Biochemist: The target is a nucleotidyltransferase domain-containing protein from Synechococcus, possibly just one domain of it.

Its sequence is: MSQDIAYKKSNKITPWAVTEAKIAQVLERLLLDGSSAKIIIFGSAVRGELQFANDLDLMVIEKNISNRYQEIIRLRKLLSDVLIPIDLVVTTEESFSERSLIPGTIEYQAALQGRVLYEAS

The starting nanobody, numbered sequentially along its chain, is: QVQLVESGGGLVQAGGSLRLSCGASGTTGRFYSMGWYRQASGKQRELVASILAEVFIDYADSVKGRFTISRDNAKNTVYLQMNSLKPEDTAVYYCKARLILRGRSLEYWGQGTQVTVSS

Folding the sequences together gives this model.
């Protein structure tokens, strides 16, 4: 069903296609890692049909981050062998709560149109 | 121990409906992936429907528009509403679920429930 729809609408199947199976792999790896307090998917993968997405817009929200640059590198390595182009945003709960109220920020976009894949209780 | 238990199978006439349920016991954890598979006599087990994080739902082509997957997080339960049933839907239906437990991703299967659709 979903693969058939993606094939028909894209006319091409590529190794980098955004698929539910790959998103499941991404989610699994982040959950095994254990540092995510909340994970939001947004952008084209959730606004429209998945087969039209060129990449995965992914926001990982953590309770604390000591070095944001190092954390981005760490998470990119964690996800590197899943063949999916990921636009990764990493932030803290505090920064997200503040910036998600400011129009024009990526946090505002994620809060407005995003779907929560995971939230720690 | 984590166990998945299916219910709701049975005998039904073509054009009828059934609602399958799959309840989980032995864990307070939340499954991040749940789904239904079926295996007809002499055939390989095939995906019927799946739900990932309540966000992405996938259906086999053969059931699209007739079957609906849903879940109730409060009861840790997944459902399959099967409408407009056909004899070709006759199979053992299995529930599958995945969760993180003790730092590992674990996959569980139920024991199956028989669905028989008579013409």
């Amino acid at each position: 069903m979903s693969q058939d729809i993606a094939y028909k609408k894209s006319n091409k199947i590529t190794p980098w296609a955004v698929t539910e199976a790959k998103i499941a792999q991404v989610l699994e790896r982040l959950l095994l890692d254990g540092s995510s307090a909340k994970i939001i998917i947004f952008g084209s993968a959730v606004r429209g049909e998945l087969q039209f997405a060129n990449d995965l817009d992914l926001m990982v929200i953590e309770k604390n981050i000591s070095n944001r640059y190092q954390e981005i590198i760490r998470l990119r390595k964690l996800l590197s062998d899943v063949l999916i182009p990921i636009d990764l945003v990493v932030t803290t709960e505090e920064s997200f709560s503040e910036r998600s109220l400011i129009p024009g920020t990526i946090e505002y976009q994620a809060a407005l149109q995003g779907r929560v894949l995971y939230e720690a209780s | 121990q984590v166990q998945l238990v299916e219910s709701g199978g049975g005998l039904v006439q073509a054009g009828g409906s059934l609602r399958l349920s799959c309840g989980a016991s032995g864990t307070t954890g939340r499954f991040y992936s749940m789904g239904w598979y079926r295996q007809a006599s002499g055939k390989q087990r095939e995906l019927v429907a799946s739900i990932l994080a309540e966000v992405f739902i996938d259906y086999a082509d053969s059931v699209k528009g007739r079957f609906t997957i849903s879940r109730d997080n409060a009861k840790n339960t997944v459902y399959l509403q099967m409408n407009s049933l056909k004899p070709e839907d006759t199979a053992v239906y299995y529930c599958k679920a995945r969760l993180i437990l003790r730092g590992r991703s674990l996959e569980y299967w139920g024991q199956g429930t028989q669905v028989t659709v008579s013409s």

What is the site like?

Structural biologist: It includes a helical face running from target Glu20 to Leu32, and strand residues Ile41 and Arg115 to Glu119. All structures and binding outcomes here are computed, and none rests on experiment. Each variant is built on and compared with the template, meaning the best design so far.

Biochemist: Does G29F+L52F+I100V weaken or strengthen binding?

Structural biologist: It greatly weakens predicted binding. In the template, binder Leu52 rests on target Ile23, Ala24 and Leu27, and binder Ile100 on target Leu31 and Leu32. The variant has no reliable pose, so no single replacement can be blamed.

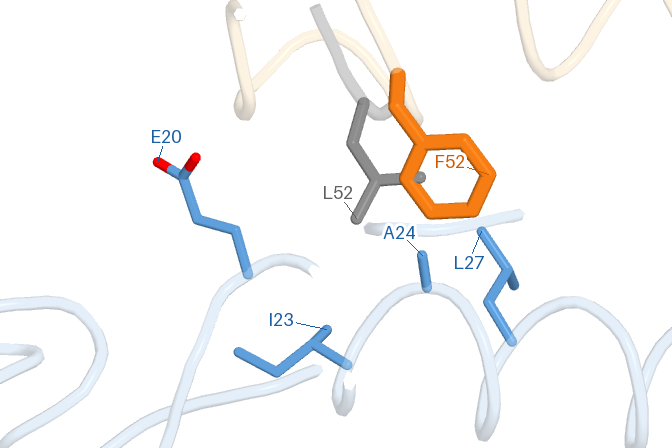
L52F, with the old side chain gray, the new one orange, and target Glu20, Ile23, Ala24 and Leu27 blue. In every panel, a dashed line is a polar contact in that particular model; only those that persist from model to model count as bonds in the text.

Biochemist: After A53T+V55S+D58Y, does the nanobody bind more or less avidly?

Structural biologist: More avidly, by prediction, so this becomes the template. Binder Thr53 keeps alanine's contact with target Leu117, hydrogen-bonds to its backbone, and reaches target Leu27 and Tyr118. Binder Ser55 trades valine's packing for a hydrogen bond to the target Val116 backbone. Binder Tyr58 lies against target Glu20, where aspartate put like charges together. Both the new bonds and the relieved repulsion plausibly help.

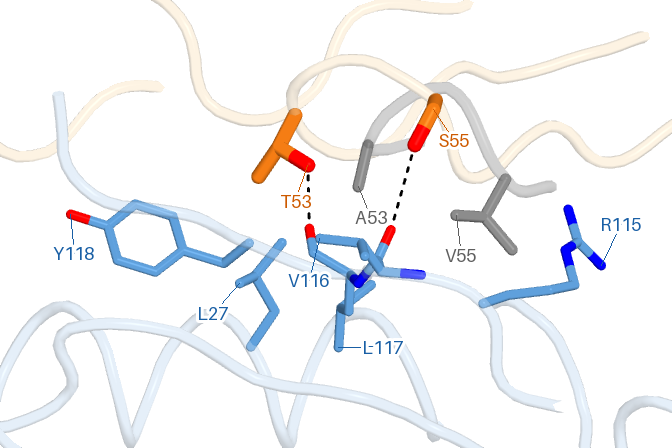
A53T+V55S beside target Leu27 and Arg115 to Tyr118.

Biochemist: Does Y32D+F56Y+R104H improve on the template?

Structural biologist: No, predicted binding declines sharply, with no dependable pose. Binder Tyr32 normally covers target Leu27, Glu28 and Leu31, and binder Phe56 meets target Ile23, Ile41, Arg115 and Leu117. Added polarity may suit neither largely nonpolar patch.

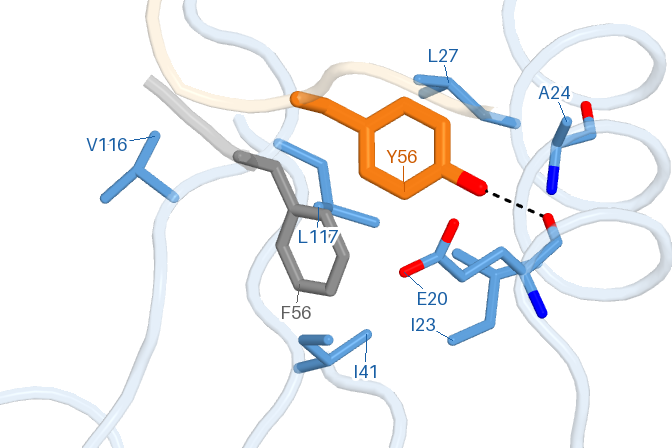
F56Y near target Ile23, Ile41 and Leu117.

Biochemist: Is R30Y+S50A+I100L bad news for binding?

Structural biologist: Yes, very bad in the prediction. Binder Leu100 keeps isoleucine's partners and Tyr30 only grazes the target, but Ala50 cannot make serine's hydrogen bond to target Glu20. The pose shifts, and binder Tyr32 loses its bond to target Glu28. Those losses may contribute.

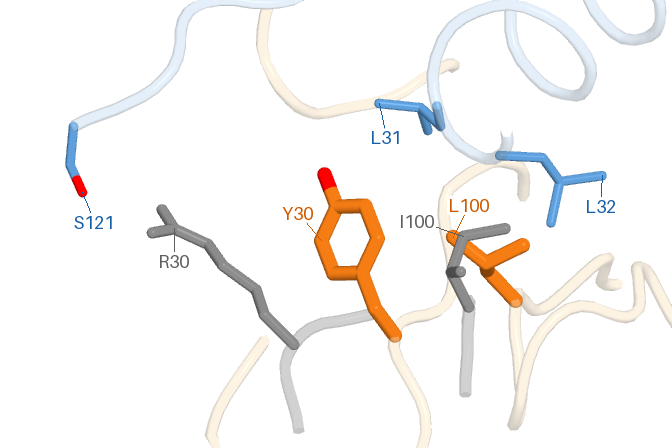
I100L+R30Y with target Leu31, Leu32 and Ser121.

Biochemist: Is binding weaker or stronger with Y32S+T53R+G103D?

Structural biologist: Far weaker, as modelled, and no clear pose emerges. The binder loses its Tyr32 ring from the target helix, and arginine may be too long to replace Thr53 against the strand.

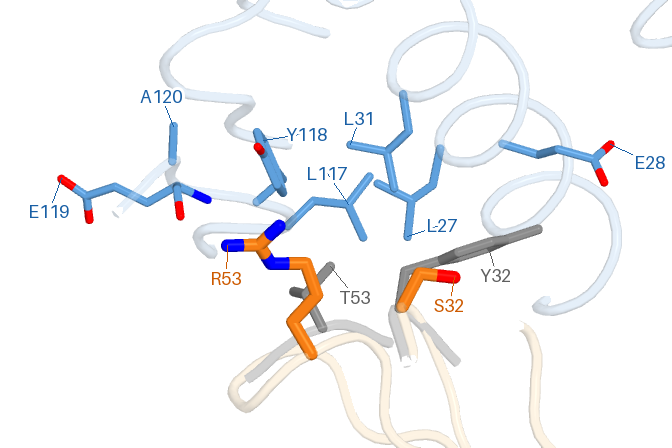
T53R+Y32S laid onto the template's pose, near target Leu27, Glu28, Leu31 and Leu117.

Biochemist: Does T53Q+F56G+Y58H bind more or less avidly?

Structural biologist: Much less avidly, the prediction suggests, with its placement uncertain. Glycine removes the binder's Phe56 ring, probably leaving target Ile23, Ile41 and Leu117 uncovered, though the other replacements also alter contact residues.

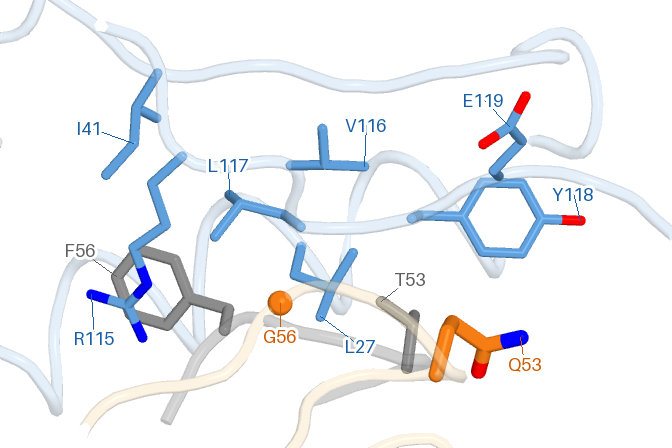
T53Q+F56G near target Leu27, Ile41 and Leu117.

Biochemist: Is binding improved in T53K+G103K+S105N?

Structural biologist: No, it is predicted to fall steeply. Binder Thr53 and Ser105 hydrogen-bond to the target's Leu117 backbone and Glu28, respectively. Longer side chains may spoil that geometry, but there is no trustworthy pose to check.

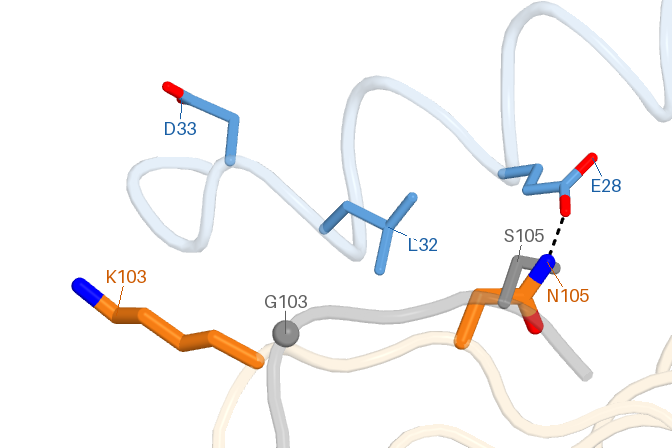
S105N+G103K beside target Glu28, Leu32 and Asp33.

Biochemist: Does S50N+F56D+I57L hurt binding?

Structural biologist: Yes, severely in the prediction, which settles on no pose. Aspartate puts a charge where binder Phe56 covers hydrophobic residues, probably at a desolvation cost. Binder Ser50's bond to target Glu20 is also at risk.

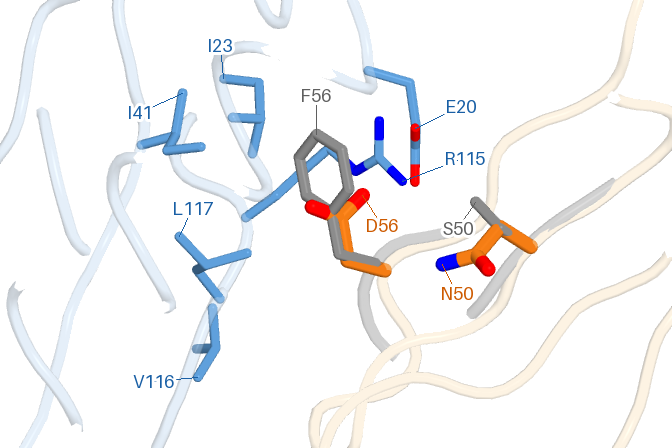
F56D+S50N laid onto the template's pose, near target Glu20, Ile23, Ile41 and Leu117.

Biochemist: Does L52F+E54V+I57T weaken or strengthen binding?

Structural biologist: It strengthens predicted binding and becomes the template. Binder Phe52 retains leucine's contacts with target Ile23, Ala24 and Leu117 and adds Glu20 and Leu27, so the ring may fill the space between helix and strand better. Binder Thr53 switches its hydrogen bond to the target Val116 backbone. The gain comes despite binder residues 32 and 57 losing hydrogen bonds, while Val54 makes no lasting contact. L52F also appears in the first variant, so its companions or background evidently matter.

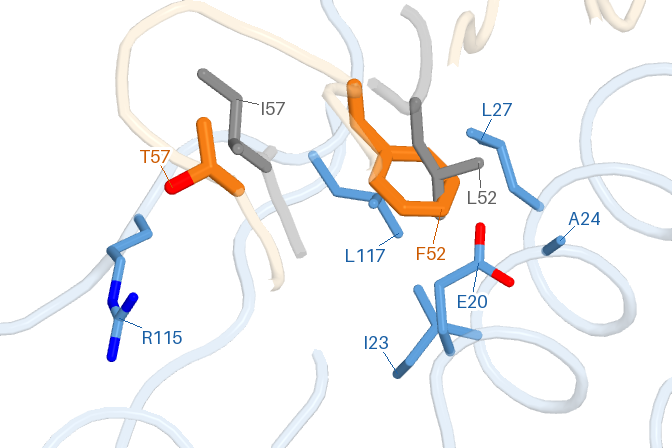
L52F+I57T with target Glu20, Ile23, Ala24, Leu27, Arg115 and Leu117.

Biochemist: After T53A+S55V+S105T, is binding more or less avid?

Structural biologist: Far less avid, as computed, with no convincing pose. Binder positions 53 and 55 revert to side chains without hydroxyls, which probably costs both bonds to the target Val116 backbone.

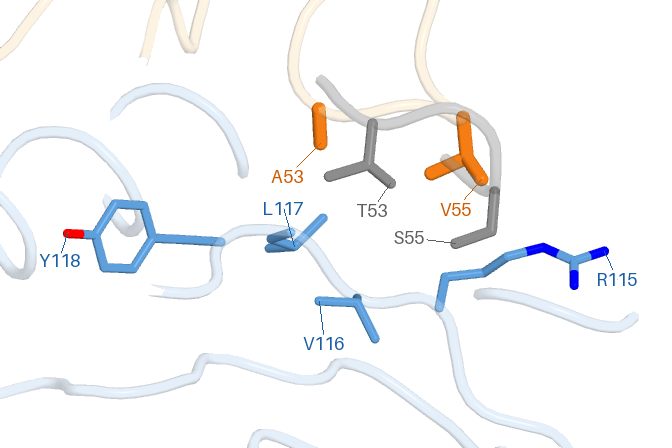
T53A+S55V along target Arg115 to Tyr118.

Biochemist: Does G29S+V54E+T57I improve on the template?

Structural biologist: Yes, predicted binding improves, making this the template. It restores binder Glu54 and Ile57 while keeping Phe52. None of the three new residues touches the target steadily, so the contacts don't explain the gain.

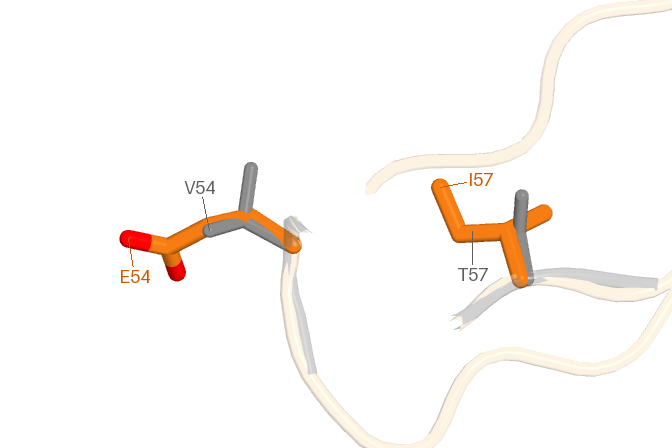
T57I+V54E, with no target residue close enough to draw.

Biochemist: Is T53G+S55V+I100V bad news?

Structural biologist: Yes, expected binding is much poorer and the pose unresolved. Again the binder loses both hydroxyls by target Val116, and valine may reach target Leu31 and Leu32 less well than isoleucine.

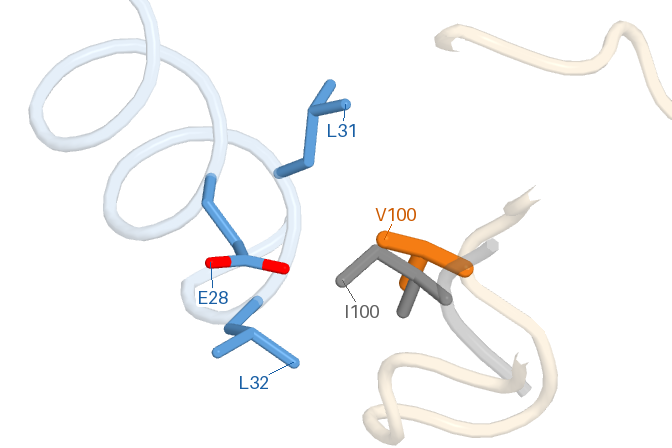
I100V beside target Glu28, Leu31 and Leu32.

Biochemist: Does S50L+F52Y+S55N loosen or tighten binding?

Structural biologist: It loosens modelled binding considerably. Binder Leu50 loses serine's hold on target Glu20, and binder Tyr52 keeps only target Ala24 and Leu27. Binder Asn55 makes a backbone hydrogen bond with target Arg115 in place of the Val116 bond. A new salt bridge from binder Arg98 to target Glu28 apparently cannot compensate.

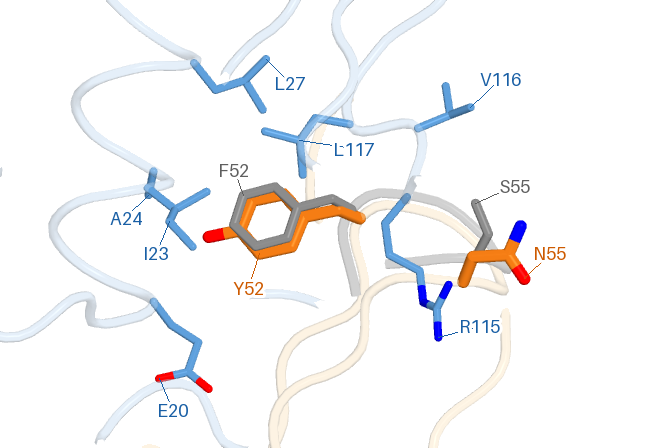
F52Y+S55N near target Ala24, Leu27, Arg115 and Val116.

Biochemist: Does Y32V+S50M+S55D bind more or less avidly?

Structural biologist: Much less avidly, by prediction, and in a different pose. Binder Val32 meets target Leu31 and Tyr118, losing tyrosine's contacts with Leu27 and Glu28. The serine bonds to target Glu20 and Val116 disappear too.

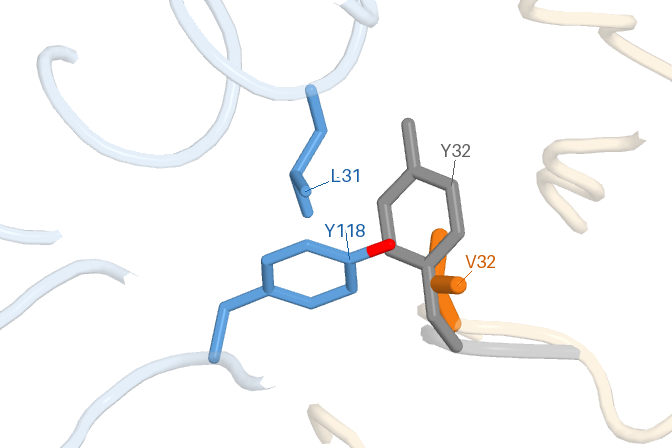
Y32V with target Leu31 and Tyr118, the old binder laid onto the new pose.

Biochemist: Is F52V+T53F+F56M an improvement?

Structural biologist: No, computed binding drops heavily, without a credible pose. All three template residues touch target Leu117, and redistributing their bulk probably disrupts a close fit, even with hydrophobic replacements.

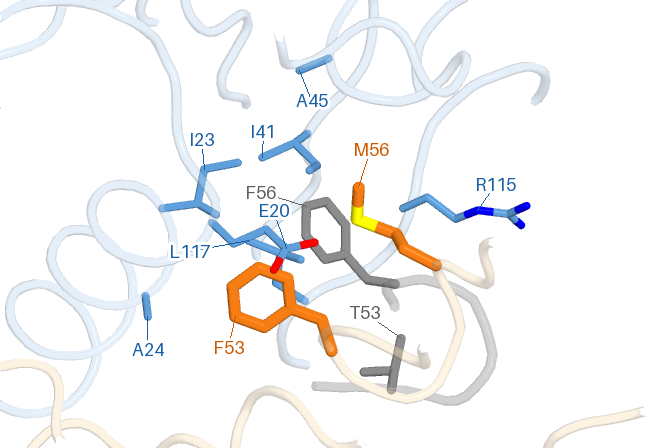
F56M+T53F near target Ile23, Ile41, Arg115 and Leu117.

Biochemist: Does Y32D+S50Y+F56W harm binding?

Structural biologist: Yes, greatly in the prediction, leaving the pose in doubt. Binder Asp32 may repel target Glu28, which tyrosine rests against, and larger rings may crowd the spaces that binder Ser50 and Phe56 occupy.

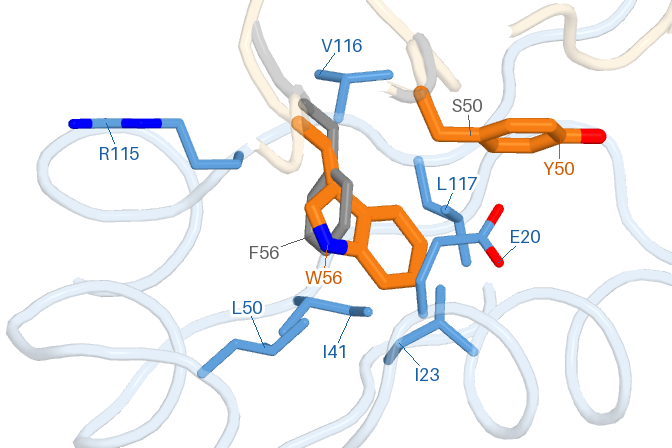
F56W+S50Y laid onto the template's pose, near target Glu20, Ile23, Ile41 and Leu117.

Biochemist: Does F56L+G103A+S105W weaken or strengthen binding?

Structural biologist: It markedly weakens predicted binding, and no firm pose results. Leucine offers less surface than binder Phe56, while tryptophan removes the binder's Ser105 hydroxyl beside target Glu28. Either could matter.

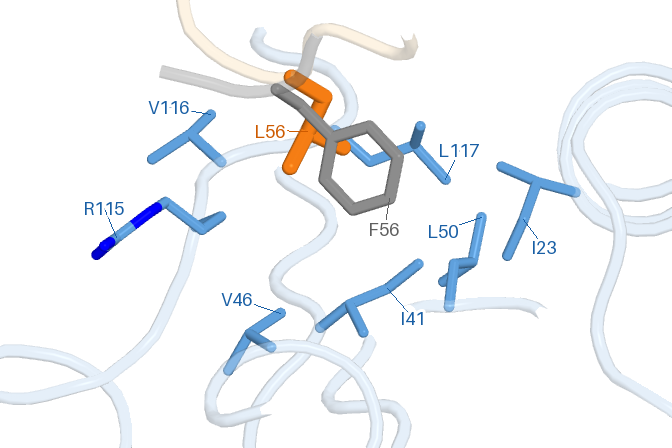
F56L laid onto the template's pose, near target Ile23, Ile41 and Leu117.

Biochemist: After S50G+Y58L+R98Y, is binding more or less avid?

Structural biologist: Far less avid, as modelled, with no secure placement. Binder Ser50, Tyr58 and Arg98 engage target Glu20 through a hydrogen bond, packing and a salt bridge, respectively. Replacing all three probably dismantles that cluster.

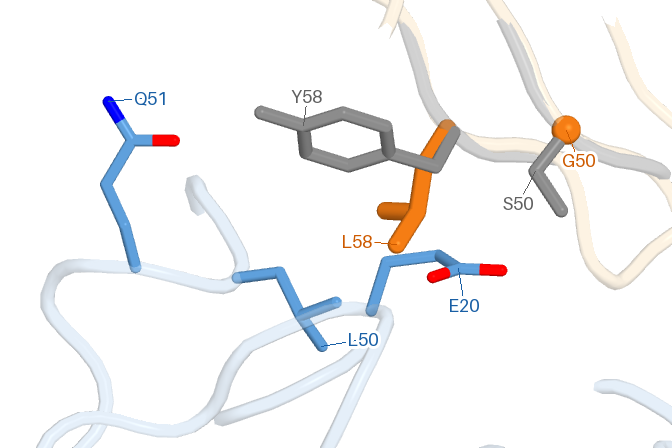
Y58L+S50G laid onto the template's pose, near target Glu20, Leu50 and Gln51.

Biochemist: Does Y58D+R98E+I100V bind better than the template?

Structural biologist: No, predicted binding is far worse. Two acidic side chains replace partners of target Glu20 and probably repel it. The binder moves to another surface, where its Glu98 pairs with target Arg99 and its Asp58 bonds to target Tyr108.

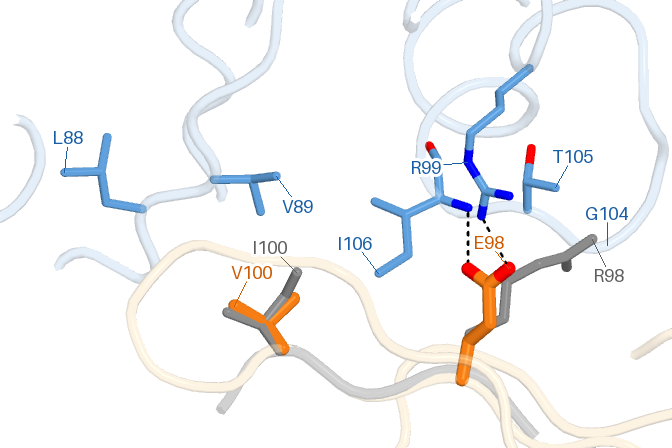
R98E+I100V with target Val89, Arg99, Thr105 and Ile106, the old binder laid onto the new pose.

Biochemist: Which design is best overall?

Structural biologist: The one carrying G29S+L52F+A53T+V55S+D58Y relative to the start. Its predicted binding is far better than the starting nanobody's, and its interface is confidently modelled.

Its sequence is: QVQLVESGGGLVQAGGSLRLSCGASGTTSRFYSMGWYRQASGKQRELVASIFTESFIYYADSVKGRFTISRDNAKNTVYLQMNSLKPEDTAVYYCKARLILRGRSLEYWGQGTQVTVSS

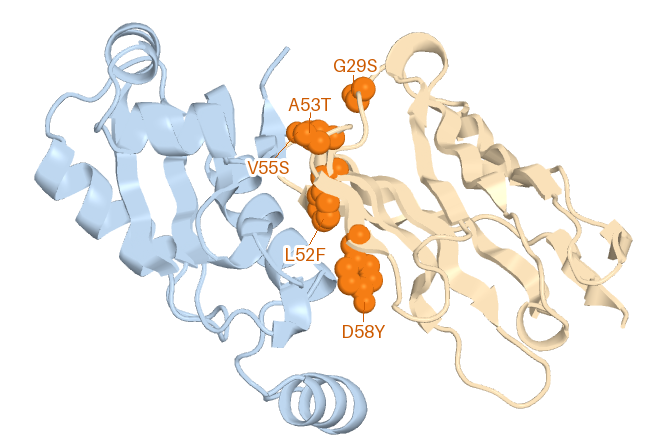
The final complex, with the target pale blue, the binder pale orange and side chains that differ from the start as orange spheres.

Biochemist: What does this target want from a binder?

Structural biologist: The replacements come in groups, so individual preferences are inferences. The predictions favor phenylalanines at binder positions 52 and 56, covering the hydrophobic surface around target Ile23 and Leu117. Beside them, they favor small hydroxyl residues, binder Thr53 and Ser55, bonding to the target Val116 backbone.

Target Glu20 appears best served by a small donor, an aromatic ring and a positive charge, supplied by binder Ser50, Tyr58 and Arg98. Farther along the helix, binder Tyr32 and Ile100 cover the target's leucines, while binder Ser105 bonds to target Glu28.

The predictions argue against acidic residues facing those two glutamates, bulky side chains at binder positions 50 and 53, removing the hydroxyls at 53 and 55, and giving up the binder's Tyr32 or Phe56.